Editing a nanobody against ClgR

The target is the Actinomycetes transcriptional regulator ClgR, possibly a single domain of it: MTPEPLWRHLLGDQLRSIRHRRGDTLEETARRAGISPQYLSEIERGRKEPSSEMIAAVAGALGLTLAELIRAVAGNLRGPTCRAGYALAA

The starting nanobody, numbered sequentially along its chain, is: EVQLLESGGGEVQPGGSLRLSCAASGFTFSRYDMSWYRQAPGKQREWVSTIFVYGVTTYAESVKGRFTISRDNAKNTLYLQMSSLRAEDTAVYYCAKEGIYSTETEEIVNETYWGQGTLVTVKP

Computed backbone of the complex, before any changes:
């Protein structure tokens, strides 16, 4: 069995995707969330496990409630092999 | 091949309403986030709204409360209901199949695909 994707990777993928769609910079989003751009970069890269409060703050900076972000992350999960770069054939 | 065909654009008075549609084919529609973008003459294309796979919606601040994105997975169709239209909403509106960012490669893994666009003109 391939390793199940870690939460921090799923979260990071989704946060980066949302920010990119919006056209927001790391600096803009980090400022709105109350964290450094470097820390936000690490979250988006799946290298940090942010607290629930920080996840909610980042979600808010992207125009989402925490619940909406969680649901968006769940939509990106299509099975263990549906991570970015390993998407199943359509 | 991915195909996205927008329709429903036209001329409208300020305060009016239009409904845009996007017929999608060539991919499993229900598995992708879908978005609307717009481009006014001489400006960069800007994000308008996204609907996620499980139905969460998000909006640019400039359209929040006036526009509603929706999808019908059975018909492979994306919609944008626009109301309270203003002159600044005049643009070509594009349907988009969203790409996915990969934390492992730090890039969009699947390209965002664009339709040909449909023109919305809000008269002065």
């Amino acid at each position: 069995m391939t390793p199940e994707p870690l939460w921090r990777h799923l979260l990071g993928d989704q946060l980066r995707s949302i920010r990119h769609r919006r056209g927001d910079t790391l600096e803009e989003t980090a400022r709105r969330a109350g964290i450094s751009p470097q820390y936000l970069s690490e979250i988006e890269r799946g290298r940090k496990e942010p607290s629930s409060e920080m996840i909610a703050a980042v979600a808010g900076a992207l125009g989402l409630t925490l619940a909406e972000l969680i649901r968006a992350v769940a939509g990106n999960l299509r099975g263990p092999t549906c991570r970015a770069g390993y998407a199943l054939a359509a | 091949e991915v195909q996205l065909l927008e329709s429903g654009g036209g001329e409208v008075q300020p305060g009016g309403s239009l409904r845009l549609s996007c017929a999608a084919s060539g991919f499993t529609f229900s598995r992708y986030d879908m978005s609307w973008y717009r481009q006014a003459p001489g400006k960069q294309r800007e994000w308008v709204s996204t609907i996620f796979v499980y139905g969460v919606t998000t909006y640019a601040e400039s359209v929040k409360g006036r526009f509603t994105i929706s999808r019908d997975n059975a018909k492979n169709t994306l919609y944008l209901q626009m109301s309270s239209l203003r002159a600044e909403d005049t643009a070509v509106y594009y349907c988009a199949k969203e790409g996915i960012y990969s934390t492992e490669t730090e890039e969009i893994v699947n390209e965002t695909y664009w339709g040909q666009g449909t023109l919305v003109t809000v008269k002065p």

Every structure described here, and every gain, loss or lack of change in binding, is computed rather than measured.

Q: In the starting template, F52 rests against target I18 and A72, while T103 touches target G12, D13 and R45 and hydrogen-bonds to D13. S102 grazes target D13, and V109 grazes target A84 and G85. What does F52L/S102V/T103D/V109N do?

A: The mutant is predicted to bind far more weakly, with no reliable placement on the target. Losing the aromatic ring or putting an acid beside target D13 could be responsible, but neither edit is isolated.

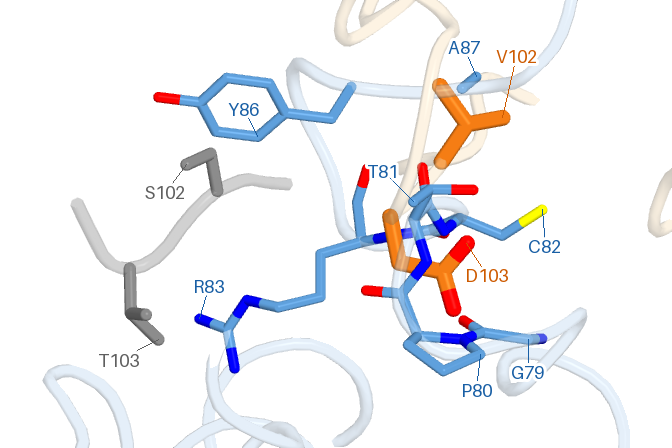
T103D and S102V on the template's pose near target G79 to R83, Y86 and A87, with old side chains gray, new ones orange and target residues blue. Dashes in these pictures mark polar contacts in a single prediction; only those that persist from model to model count as bonds in the text.

Q: Binder Y54 lies against target R71, A74 and G75, with a backbone hydrogen bond to R71. G99 skims target R21, and Y101 touches target R16 and S17, with a backbone hydrogen bond to S17. How does Y54L/G99S/Y101P fare?

A: It is predicted to bind more tightly and becomes the template. In a shifted pose, L54 touches target A74, G75 and L88, S99 still skims target R21, and P101 meets target D13, Q14, S17 and N76. Binder T103 leaves target R45, and binder R31 approaches the like-charged target R78. Proline's compact ring may stiffen CDR3 and fit the helical surface, though the edits share the credit.

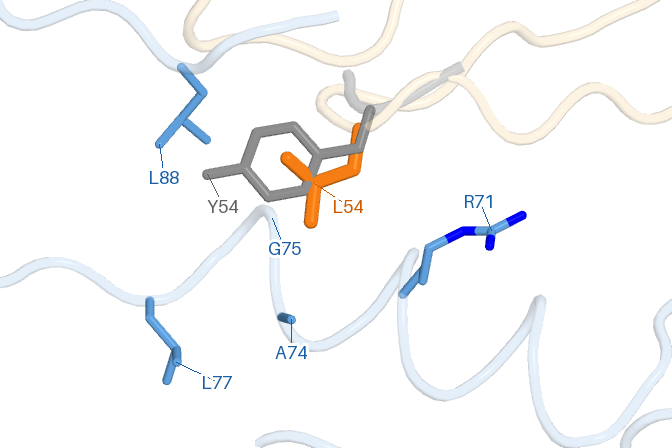
Y54L with target R71, A74, G75, L77 and L88.

Q: Binder D33 forms a salt bridge with target R21, whereas Y59 has no lasting contact. What follows from D33T/Y59H?

A: Weaker binding is predicted, so the template stays. T33 only brushes target R21, and target Q14 trades its contact with binder P101 for one with F52. The lost salt bridge is the likely cause, since neutral threonine cannot balance arginine's charge.

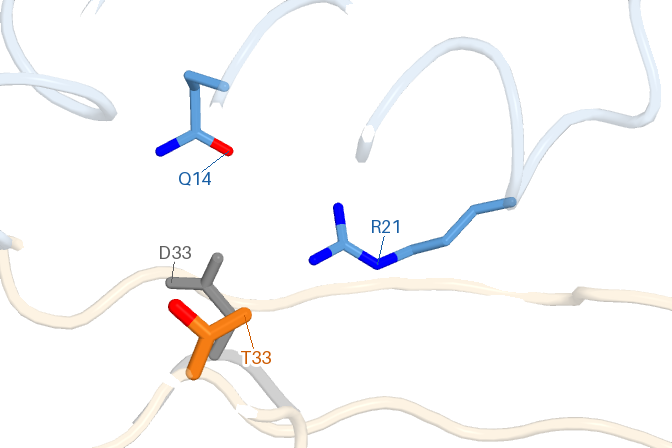
D33T with target Q14 and R21.

Q: Binder R31 sits near target R78, and T103 makes a backbone hydrogen bond to target D13. What is the effect of R31N/T103Y?

A: Predicted binding is about the same, and the template is kept. The pose shifts, N31 makes no steady contact, and Y103 retains the backbone bond while touching target P5 and hydrogen-bonding to target H9. The added contacts and the removal of a like-charge pair bring no clear net gain.

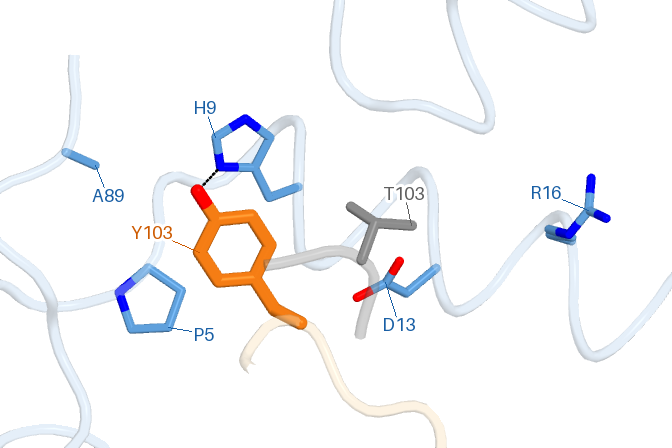
T103Y with target P5, H9, D13, R16 and A89.

Q: In the binder's CDR2, F52 contacts target I18 and A72, and V56 contacts target E68 and R71. What happens with F52M/V56K?

A: This mutant is predicted to bind much more weakly and has no dependable pose. Flexible methionine may replace the flat ring poorly, and lysine could be repelled by target R71 despite the nearby E68.

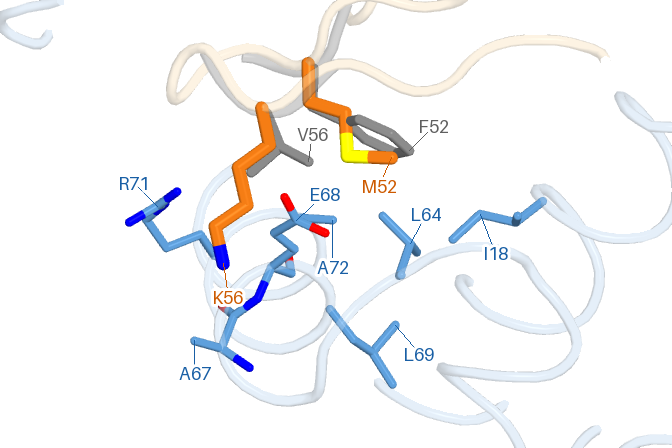
F52M and V56K on the template's pose, with target I18, E68, R71 and A72.

Q: Binder F52 leans on target I18 and A72, and E98 forms a salt bridge with target R21. Y59 and E104 have no steady partners on the target. What about F52I/Y59F/E98R/E104D?

A: Predicted binding falls sharply, and the pose is uncertain. E98R would put a positive charge beside target R21 while F52I removes the ring, and either could explain the loss.

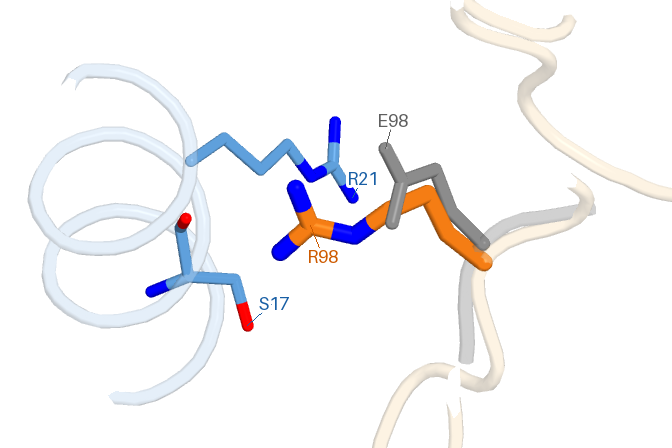
E98R on the template's pose, with target S17 and R21.

Q: F52V changes only the binder residue that sits against target I18 and A72. How does it compare with the template?

A: It is predicted to bind far more weakly, with no convincing pose. This single edit shows that F52 matters to the prediction. Valine is also hydrophobic, but is probably too short to fill the space between the two target residues.

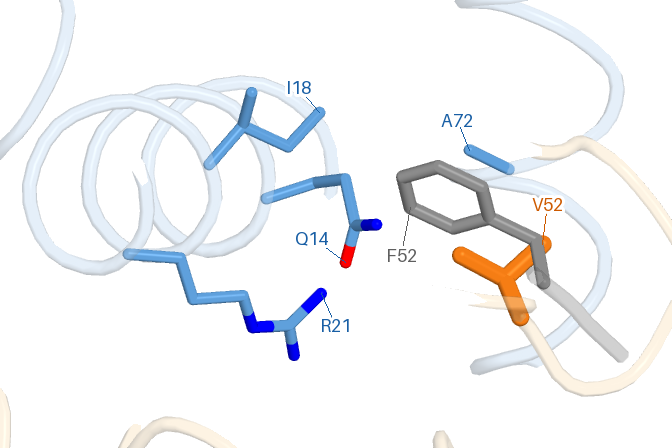
F52V with target Q14, I18, R21 and A72.

Q: Binder R31 lies near target R78, which I100 lightly touches. L54 contacts target A74, G75 and L88, and S99 grazes target R21. What does R31N/L54Y/S99G/I100T do?

A: Much weaker binding is predicted, and no trustworthy pose emerges. Two edits restore starting residues, and R31N has already appeared in a neutral mutant. I100T may be costly, or Y54 and G99 may suit the binder less once P101 is present.

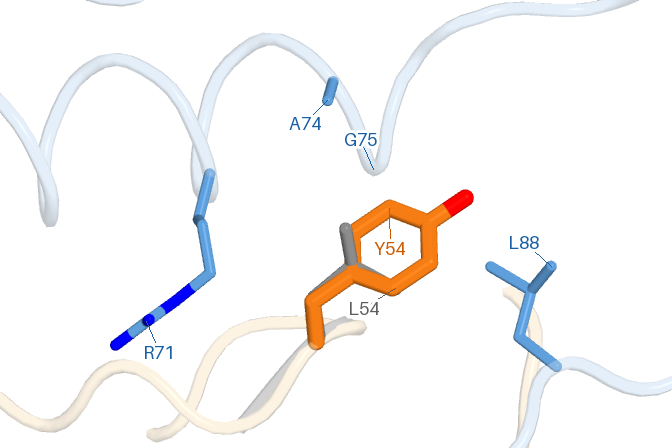
L54Y on the template's pose, with target R71, A74, G75 and L88.

Q: Target R21 has a glancing contact with binder T50 and a salt bridge with binder E98. How does T50E/E98W fare?

A: The mutant is predicted to bind far more weakly and cannot be placed with confidence. Tryptophan replaces a charge partner of R21 with a bulky neutral ring, and the new acid at position 50 apparently does not compensate.

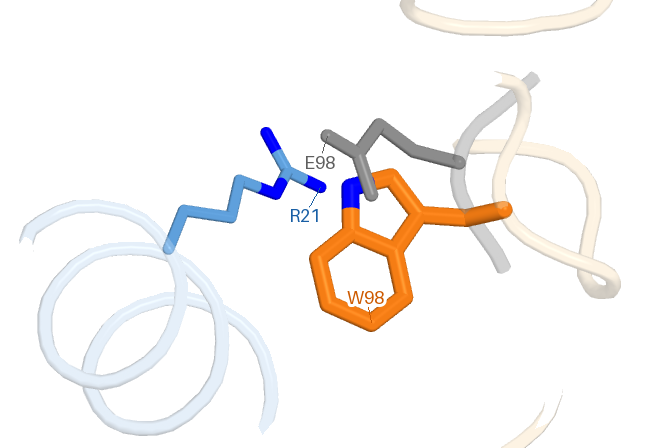
E98W on the template's pose, with target R21.

Q: Binder P101 nestles against target D13, Q14, S17 and N76, R31 is close to target R78, and Y59 makes no lasting contact. What comes of R31Q/Y59L/P101G?

A: Binding is predicted to be much weaker. The pose shifts, G101 merely grazes target D13, and Q31 and L59 have no steady contacts. Binder I100 gains a contact with target N76, and binder N110 a hydrogen bond to target S17. These seem too little to offset the loss of proline's packing and rigidity.

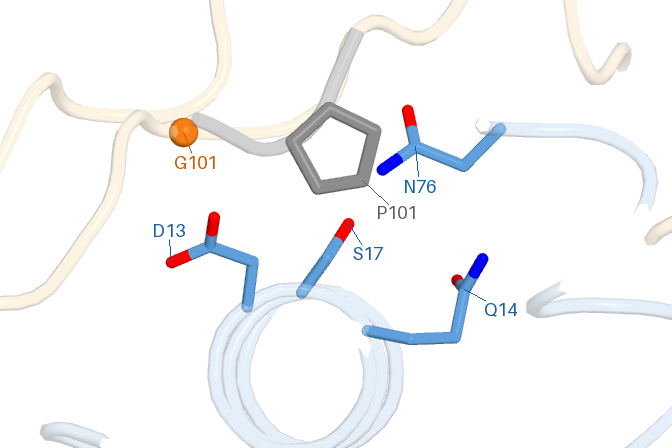
P101G with target D13, Q14, S17 and N76.

Q: Binder D33 pairs with target R21, L54 touches target A74, G75 and L88, and V56 touches target E68 and R71. What is expected of D33S/L54F/V56I?

A: It is predicted to bind far more weakly, without a reliable pose. Serine, like threonine earlier, cannot keep the salt bridge, and the larger CDR2 side chains may also crowd the target helix.

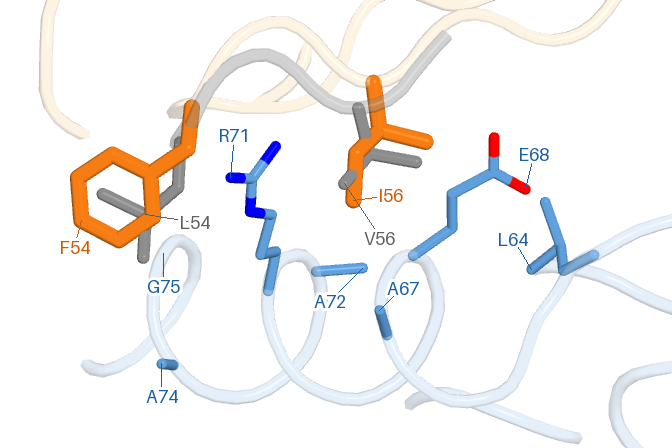
L54F and V56I with target E68, R71, A74 and G75.

Q: In the binder's CDR3, S102 brushes target D13, and V109 now has no steady contact. What does S102K/V109T do?

A: Tighter binding is predicted, making this the new template. K102 still only brushes target D13, and T109 has no lasting contact. Lysine might attract the aspartate from a distance, but the contacts do not explain the gain.

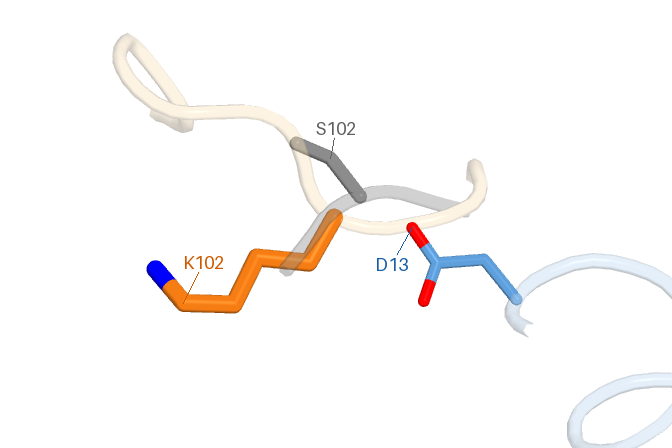
S102K with target D13.

Q: Binder E107, also in CDR3, has no stable contact with the target. What happens when E107D shortens it?

A: The mutant is predicted to bind more tightly and takes over as the template. The pose shifts, yet D107 makes no steady contact either, so the effect is presumably indirect, perhaps through loop shape.

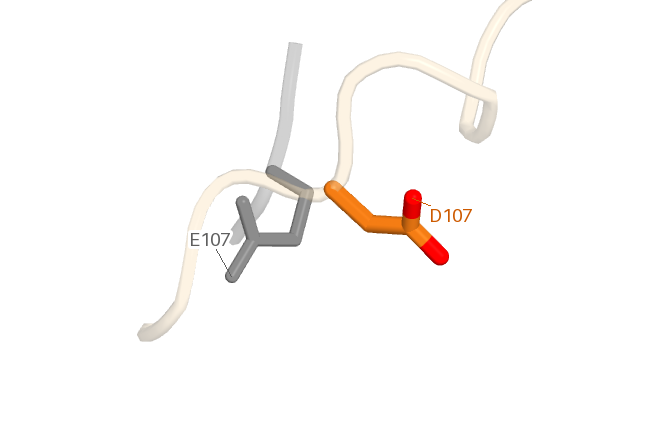
E107D, with no target residue close enough to draw.

Q: Binder K102 skims target D13, while binder S35, E104 and I108 lack steady contacts. How does S35G/K102S/E104D/I108E compare?

A: It is predicted to bind more tightly, and all its edits pass into the template. S102 skims target D13 as lysine did, and the other edited residues gain no contacts. Elsewhere, backbone hydrogen bonds form from binder R31 to target R78 and from binder S99 to target R21. The loops may settle more favorably, and lysine at 102 is evidently dispensable here.

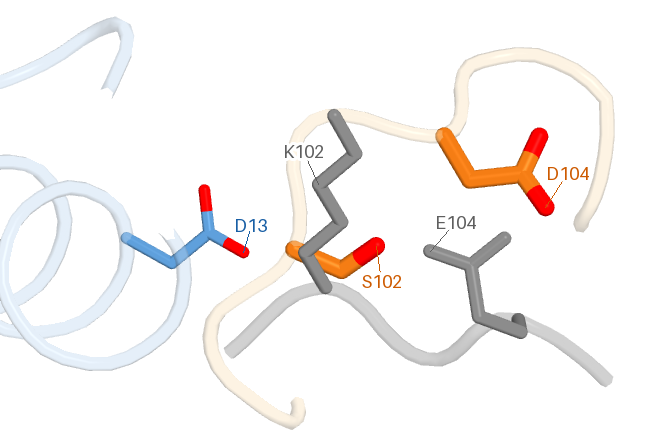
K102S and E104D with target D13.

Q: Binder L54 now touches target A74 and G75 and makes a backbone hydrogen bond to target R71. P101 meets target D13, Q14, S17 and N76, and S102 grazes target D13. What follows from L54Y/P101Y/S102D?

A: Far weaker binding is predicted, with no dependable pose. Both tyrosines are present in the starting design, so any misfit probably depends on the edits made since. D102 may also repel target D13.

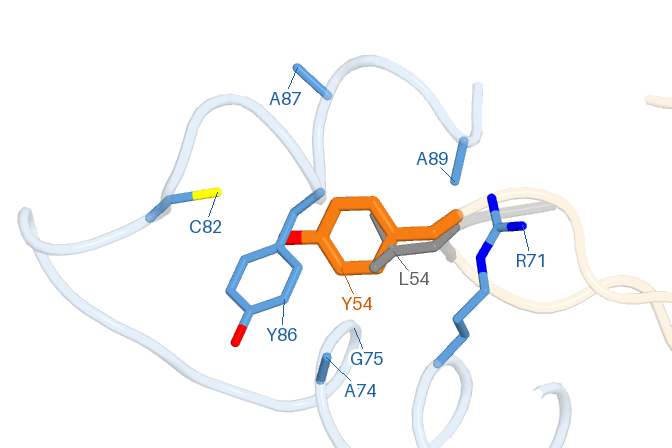
L54Y on the template's pose, with target R71, A74 and G75.

Q: P101H alone replaces the binder proline lying against target D13, Q14, S17 and N76. What is the result?

A: This mutant is predicted to bind much more weakly. H101 keeps only the contact with target D13, and binder I100 loses its packing against target R78. As with glycine, the likely cost is proline's close fit and constrained backbone.

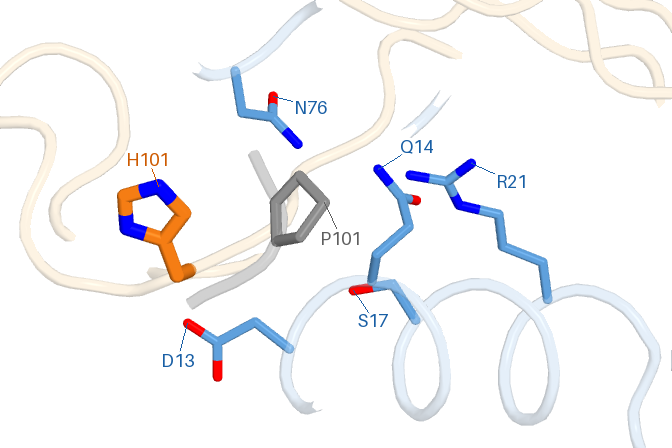
P101H with target D13, Q14, S17, R21 and N76.

The best design carries S35G/Y54L/G99S/Y101P/E104D/E107D/I108E/V109T and is predicted to bind far more tightly than the start: EVQLLESGGGEVQPGGSLRLSCAASGFTFSRYDMGWYRQAPGKQREWVSTIFVLGVTTYAESVKGRFTISRDNAKNTLYLQMSSLRAEDTAVYYCAKESIPSTDTEDETNETYWGQGTLVTVKP

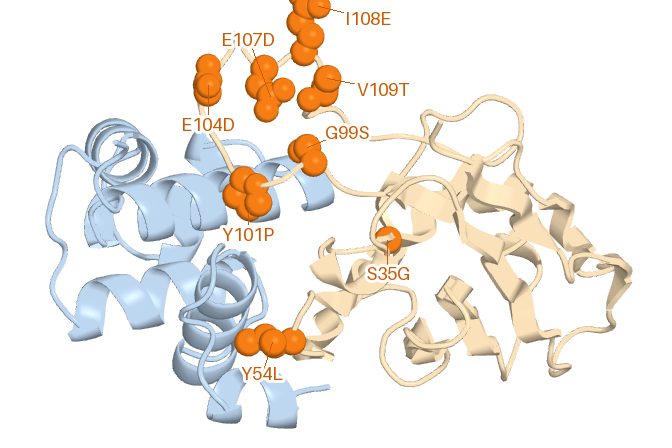
The whole final complex, with the target pale blue, the binder pale orange and side chains that differ from the start as orange spheres.

Against ClgR, the predictions favor acids at binder positions 33 and 98 to pair with target R21, phenylalanine at 52 against target I18 and A72, and proline at 101 against target D13, Q14, S17 and N76. Single edits support F52 and P101, whereas the case for the acids rests on combined edits. Around this core, binder W47 meets target R21 and R22, and binder V53, L54, V56 and T58 lay modestly sized, uncharged side chains along the target from L64 to G75. Aspartate is also favored at binder position 107, despite making no steady contact.

The predictions argue against neutralizing or reversing either acid beside target R21, trading F52 for a nonaromatic side chain, or replacing P101. Mutants that put an aromatic ring back at binder position 54 also fare poorly, although that edit is never tested alone.